Side-chain swaps in a minibinder against a DUF2147 domain protein

The target, a DUF2147 domain-containing protein from Sphingobacteriaceae: MRIKLFLFLVSLFVFTAKGYSVTQSDAIIGNWMSVRGNVKVRVYREGEEYKAKVLWFKDTDDKTKPMNTRTDENNPDPKLRQRKLIGLQVLSELKYNPKSKRWEGGKIYDAKTGKTWSSVAYFGKSGLLNVKGFWQFEFIGKTMVFNRSD

The starting binder, 68 residues long: DTDDPDELAAIERENARRLDALLDALIAIFAAIGSPEAKELVAELREMKAELLEFWYTPHFDGETPDQ

Predicted complex (target, then binder):
């Protein structure tokens, strides 16, 4: 009886240790609502990259253009300007770095200006998701803070 | 690592202001020197300042539209 219980506990520990490593890198997967309440995104993985697409955004700035009708009209490539903002990929190329515990090397697309910036993502001290877009130096950036919203 | 949006915004705004002020100070110093090497540094610093301002003051980030 004691040997069977010991083997069960060891097996459970080994299983959770392996799951911990995979779970850590995938912790950003899911639906996220900005703390300001103005945008919701889905973070997903494709291969070794983490990406995000727009699920919802506040459209009260122009009631004649509901969110489902707005397009990527400021994109520098004219062929892409007819894409809807809903479903648009806005975050890409993020890869998990286990040493820093951050998703690094990313790109963030700002559809309002058609500009793309460097990006990192990480959890803050309260467990919220910080997504930072930055210029040449990481300390020069703007951070959006998200709550999980599944 | 804070995740308070107001605290983050304040830190990020101050970082941009400090870098902009530093670039202005360096430009002034090297412009006063005026040597060929100093003139090349001024040109590089002015380009860096222009890139900083584009990042910070595009229509989305110009402070007149605080929502992102």
């Amino acid at each position: 009886m004691r040997i069977k219980l010991f083997l069960f506990l060891v097996s459970l520990f080994v299983f959770t240790a392996k799951g911990y490593s995979v779970t850590q890198s995938d912790a950003i997967i899911g639906n996220w609502m900005s703390v300001r309440g103005n945008v919701k995104v889905r973070v997903y993985r494709e291969g070794e990259e983490y990406k995000a697409k727009v699920l919802w955004f506040k459209d009260t700035d122009d009631k004649t253009k509901p969110m489902n009708t707005r397009t990527d009209e400021n994109n520098p490539d004219p062929k892409l300007r007819q894409r809807k903002l809903i479903g648009l990929q806005v975050l890409s190329e993020l890869k998990y770095n286990p040493k820093s515990k951050r998703w690094e090397g990313g790109k963030i697309y700002d559809a309002k200006t058609g500009k793309t910036w460097s990006s990192v993502a990480y959890f803050g001290k309260s467990g919220l998701l910080n997504v930072k877009g930055f210029w040449q130096f990481e300390f020069i950036g703007k951070t959006m803070v998200f709550n999980r919203s599944d | 690592d804070t995740d308070d949006p107001d605290e983050l915004a304040a830190i990020e705004r101050e970082n941009a202001r400090r870098l902009d002020a530093l670039l202005d100070a360096l430009i002034a110093i090297f412009a006063a020197i005026g040597s060929p090497e100093a003139k090349e540094l001024v040109a590089e610093l002015r380009e860096m300042k222009a890139e900083l301002l584009e990042f910070w003051y595009t229509p989305h980030f110009d402070g007149e539209t605080p929502d992102q």

The site was a set of target strands and the loops joining them. The binder's N-terminal loop met target residues Tyr122 to Asn130, and its first helix ran along Phe139 to Val145. Its second helix lay against the target's Trp117, Phe134 and Trp135, and led into a C-terminal tail. All structures and binding outcomes here were computed, and none was checked by experiment. Every swap was in the binder, and each mutant was compared with its parent, the best design up to that point.

1. Aspartate 3 to glutamate, glutamate 12 to leucine and leucine 52 to isoleucine together were predicted to bind far worse. In the parent, Asp3 had hydrogen-bonded to the target's Ser126–Leu128 backbone, Glu12 had done so to target Thr143, and Leu52 had rested on target Trp135. The mutant could not be placed reliably, and no single swap could be blamed.

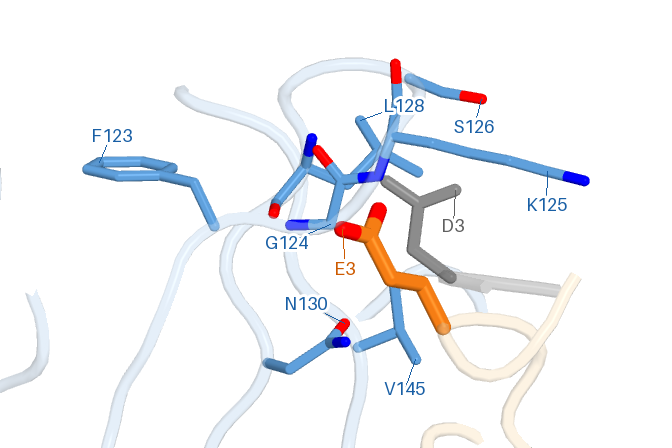
Aspartate 3 to glutamate on the parent's pose near target Ser126 and Leu128, with the old side chain gray, the new one orange and target residues blue. Dashes in these pictures mark polar contacts in a single prediction; the discussion ignores those that don't recur across predictions.

2. With glutamate 51 to proline, phenylalanine 55 to isoleucine and phenylalanine 61 to valine, predicted binding was much worse. Glu51 had touched target Trp135, Phe55 had nestled among the target's aromatics, and Phe61 had made little contact. No dependable pose emerged. Proline may have disrupted the second helix, but its effect was not isolated.

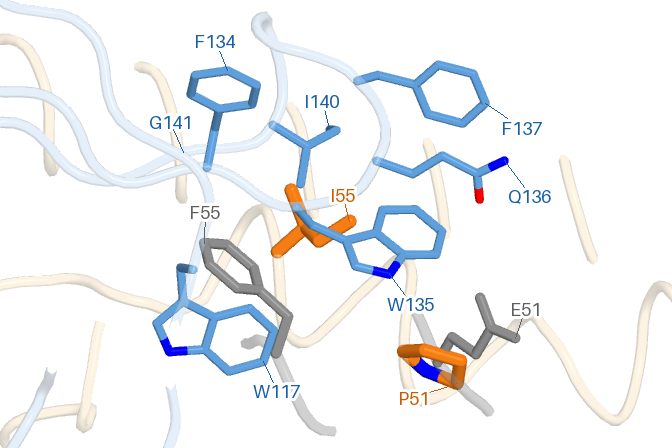
Phenylalanine 55 to isoleucine and glutamate 51 to proline on the parent's pose, by target Trp117, Phe134 and Trp135.

3. Leucine 52 to arginine, in the second helix, was predicted to bind far worse. Arginine still lay against target Trp135, so simple loss of contact did not explain it. A charge was probably costly in this nonpolar spot.

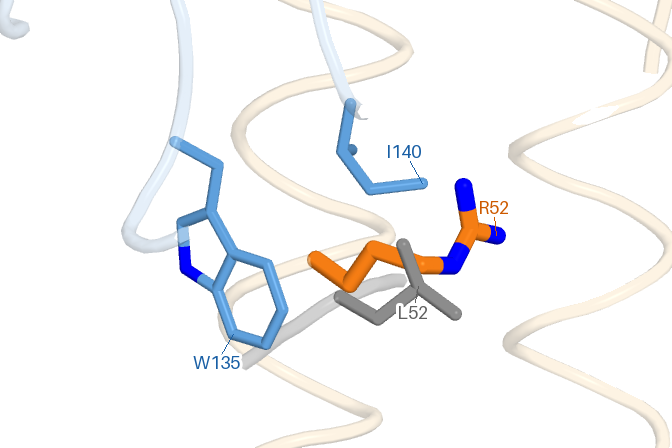
Leucine 52 to arginine beside target Trp135 and Ile140.

4. Proline 59 to phenylalanine was predicted to bind better and became the parent. At the start of the tail, proline had only brushed target Thr113. Phenylalanine packed against the target's Ile108, Asp110, Trp117, Gly133 and Lys142, and its backbone hydrogen-bonded to Lys142. The ring apparently covered a largely nonpolar surface that proline could not reach.

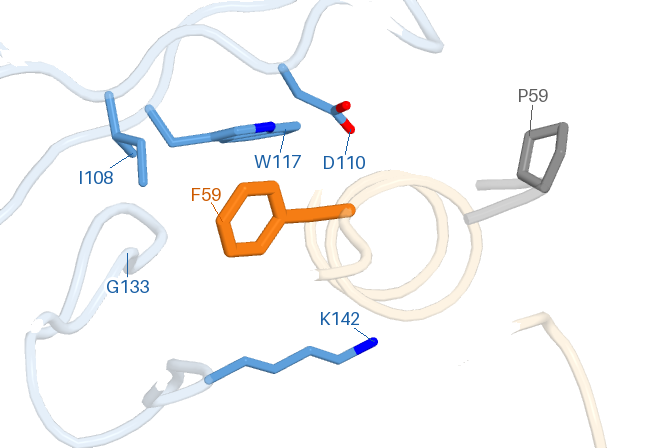
Proline 59 to phenylalanine among target Ile108, Asp110, Trp117 and Lys142.

5. Glutamate 64 to aspartate left predicted binding about the same and was not kept. This tail residue went from grazing target Lys142 to having no lasting contact, so there was probably little to lose.

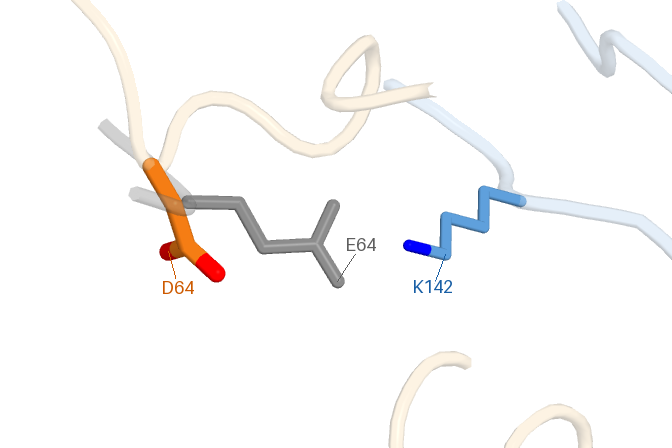
Glutamate 64 to aspartate near target Lys142.

6. Aspartate 3 to glutamate, leucine 19 to glutamine and phenylalanine 61 to methionine gave much worse predicted binding. Besides Asp3's hydrogen bonds, the swaps touched Leu19, which had lain on target Phe137 and Ile140, and Phe61, by now settled against target Ile108 and Met144. The pose was too uncertain to interpret. Glutamate 3 was shared with mutant 1 but was never tested alone.

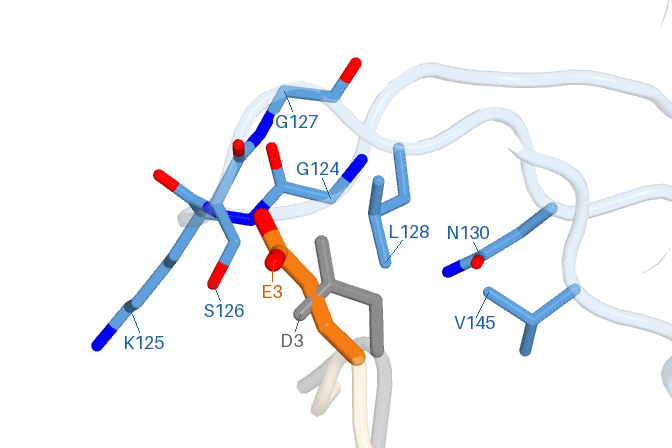
Aspartate 3 to glutamate on the parent's pose, beside target Gly124 to Leu128.

7. Glutamate 54 to aspartate made no real difference to predicted binding, and the parent stayed. The shorter acid on the second helix kept the salt bridge to target Lys115, suggesting that either length served.

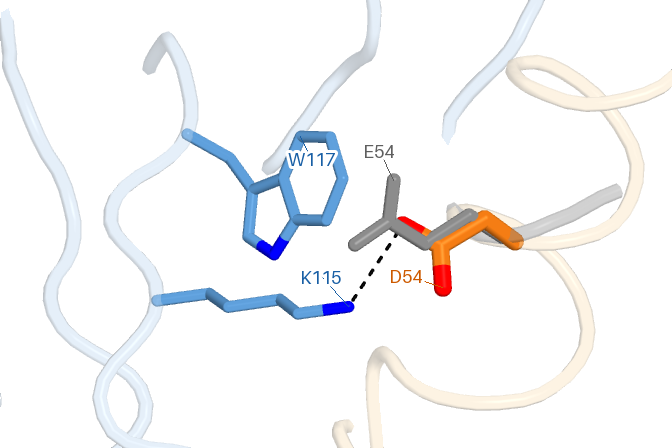
Glutamate 54 to aspartate beside target Lys115 and Trp117.

8. Leucine 19 to arginine was predicted to bind far worse. The binder shifted to a different pose, in which this first-helix residue kept target Ile140, lost Phe137 and hydrogen-bonded to the Gly141 backbone. The hydrophobic patch seemed a poor home for a charged group.

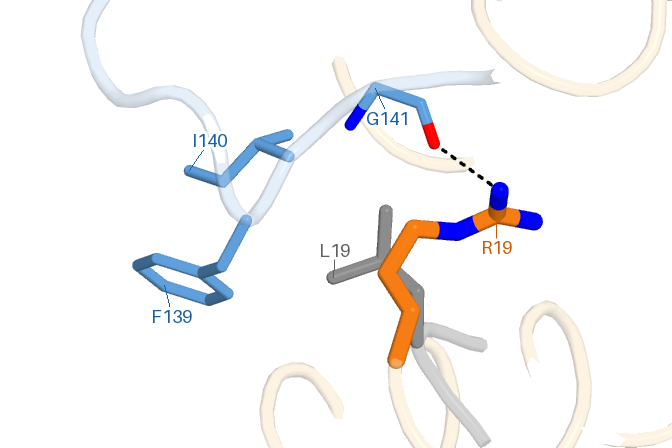
Leucine 19 to arginine near target Phe139, Ile140 and Gly141, with the parent laid onto the new pose.

9. Combining aspartate 1 to tryptophan, tryptophan 56 to phenylalanine and phenylalanine 61 to tyrosine made predicted binding much worse. Trp1 lost the backbone hydrogen bond to target Lys125, and neighboring Thr2 lost its bond to target Asn130. Phe56 still hydrogen-bonded to target Lys142 but no longer packed against it. Tyr61 kept the old packing and added bonds to the target's Val131 and Gly133 backbone. The swaps' separate effects remained unknown.

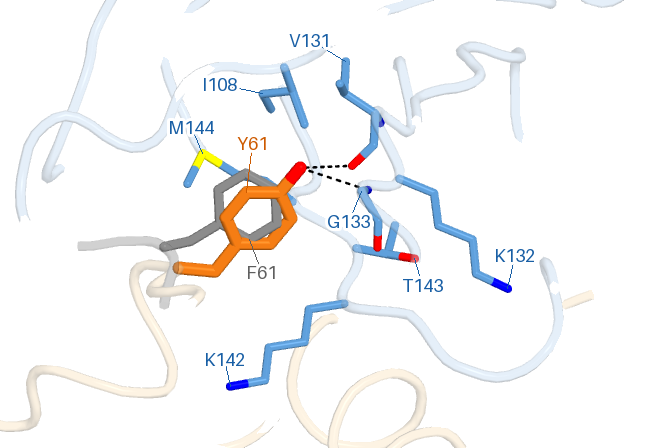
Phenylalanine 61 to tyrosine among target Ile108, Val131, Gly133 and Met144.

10. Phenylalanine 55 to leucine was predicted to bind far worse. Leucine kept the target's Trp117, Trp135 and Ile140 but no longer reached Gly133, Phe134 or Gly141. Binder Leu52 also came off Trp135, and Trp56 lost its hydrogen bond to target Lys142. In this parent, the smaller side chain apparently loosened the second helix's grip.

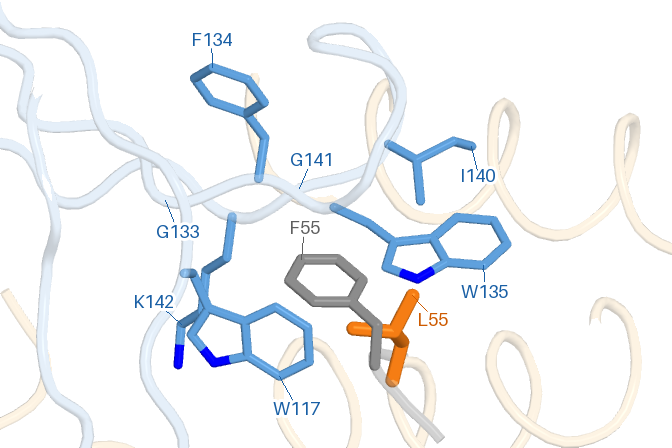
Phenylalanine 55 to leucine among target Trp117, Phe134, Trp135 and Ile140.

11. Leucine 52 to phenylalanine, histidine 60 to aspartate and glutamate 64 to aspartate were together predicted to bind better, and all were carried forward. Phe52 extended the packing from target Trp135 to Ile140. Asp60, replacing a histidine with little contact, formed a salt bridge to target Lys112, while Asp64 stayed peripheral. The extra nonpolar burial, the charge pair or both could have been responsible.

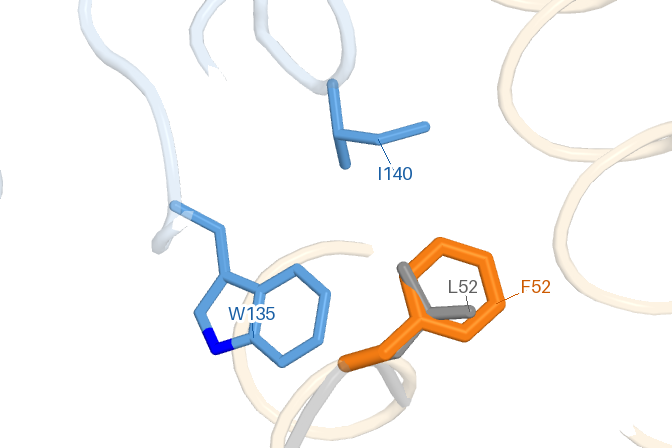
Leucine 52 to phenylalanine beside target Trp135 and Ile140.

12. For phenylalanine 55 to tryptophan, the prediction was worse binding. The larger ring kept most contacts and traded target Gly133 for Lys142, while binder Glu51 lost its packing on target Trp135. It may have been too bulky to seat as well.

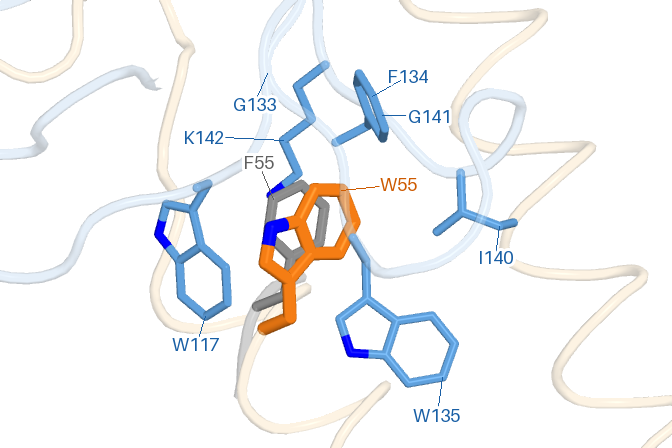
Phenylalanine 55 to tryptophan among target Trp117, Phe134, Trp135 and Lys142.

13. Leucine 19 to phenylalanine was predicted to bind about as well as the parent and was not adopted. The ring added target Phe137 and Phe139 to leucine's Trp135 and Ile140, but binder Asn15 lost its packing on Phe139. Set beside the arginine result, this suggested that nonpolar character mattered more than size.

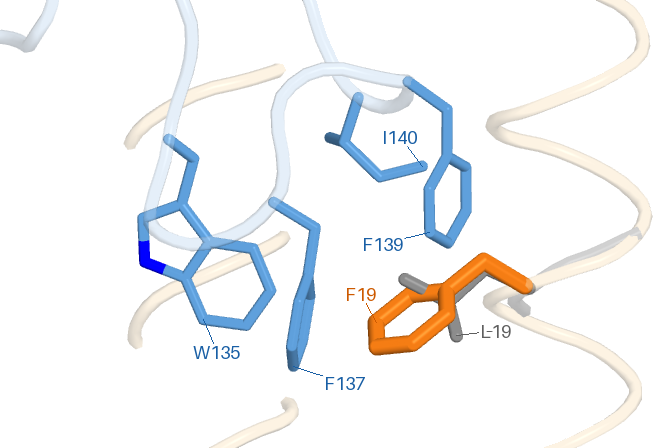
Leucine 19 to phenylalanine beside target Trp135, Phe137, Phe139 and Ile140.

14. Aspartate 62 to methionine was predicted to bind better, making it the new parent. Aspartate had offered only a backbone hydrogen bond to target Asn38. Methionine packed on target Val39 and Phe57, and binder Phe61 now reached Val39 too. A flexible nonpolar side chain likely suited this patch better than an acid and helped anchor the tail.

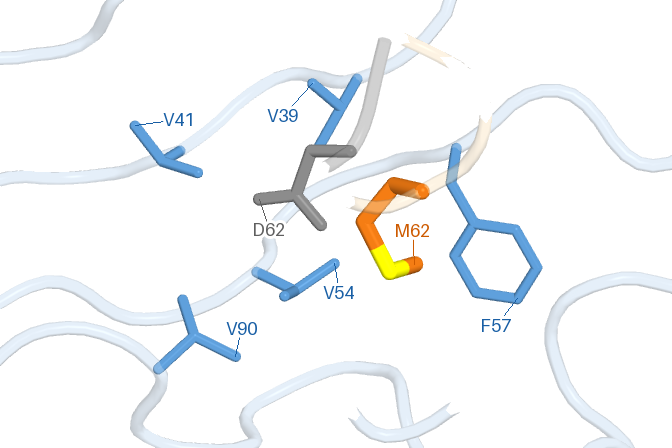
Aspartate 62 to methionine near target Val39, Val54, Phe57 and Val90.

15. Predicted binding was worse with glutamate 12 to serine. From the first helix, glutamate had lain along target Gly141 to Thr143 and hydrogen-bonded to Thr143's backbone and side chain. Serine bonded only to the Gly141 backbone, probably being too short to do more. Binder Asp1 and Thr2 also lost their hydrogen bonds.

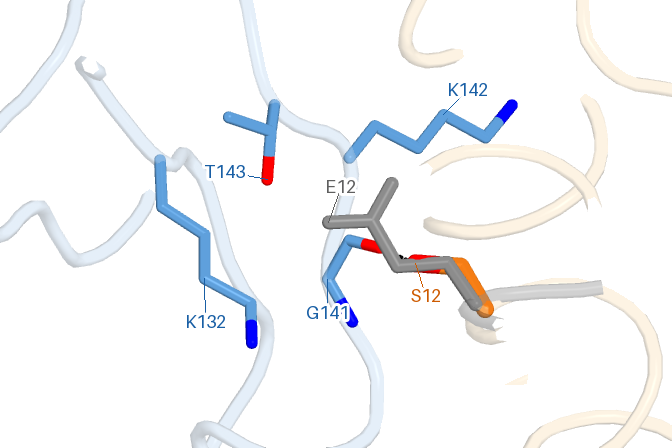
Glutamate 12 to serine beside target Gly141, Lys142 and Thr143.

16. Phenylalanine 55 to leucine, made in the current parent, left predicted binding essentially unchanged and was not kept. Leucine held the target's Trp117, Phe134 and Trp135 but lost Gly133, Ile140 and Gly141. The contrast with mutant 10 suggested that the swaps adopted since then had made the interface less dependent on this ring.

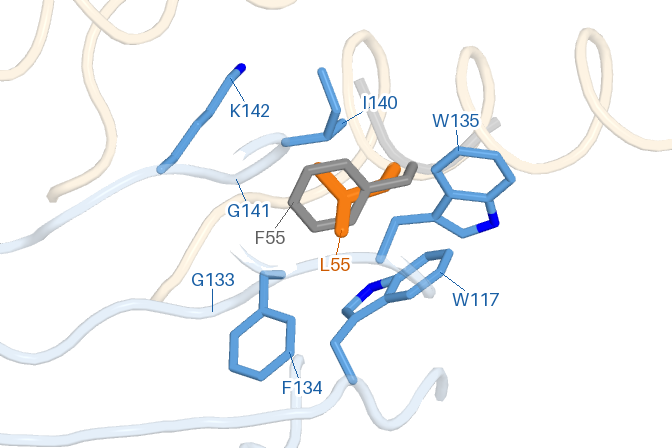
Phenylalanine 55 to leucine among target Trp117, Gly133, Phe134 and Trp135.

The best design overall was mutant 14: DTDDPDELAAIERENARRLDALLDALIAIFAAIGSPEAKELVAELREMKAEFLEFWYTFDFMGDTPDQ

It carried Phe52, Phe59, Asp60, Met62 and Asp64 and was predicted to bind far better than the start, with a confidently modelled interface. Its tail lay along the target, where Asp64 now hydrogen-bonded to Ser34 and Asn38.

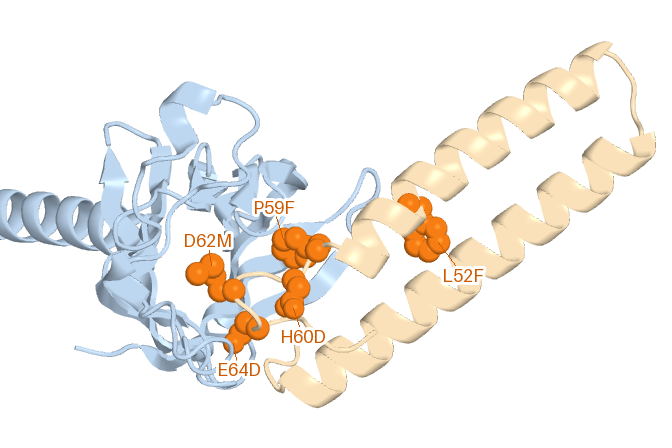
The final complex, with the target pale blue, the binder pale orange and side chains that differ from the start as orange spheres.

The predictions favored a binder that covered this target's nonpolar patches. The clearest gains came from the tail, with an aromatic ring at binder position 59 against target Ile108 and Trp117, and methionine at 62 against target Val39 and Phe57. Binder positions 19 and 52 needed nonpolar side chains near target Trp135 and Ile140, and arginine was a swap to avoid at both. At 55, phenylalanine was the safest choice: tryptophan fared worse, and leucine was tolerated only in the better-anchored parent.

Among polar contacts, the predictions favored the reach of glutamate over serine at binder position 12, opposite target Thr143, and accepted either acid at 54, opposite target Lys115. Binder Asp3, Trp56 and Phe61 were well engaged and seemed worth keeping, though they were only ever changed alongside other residues.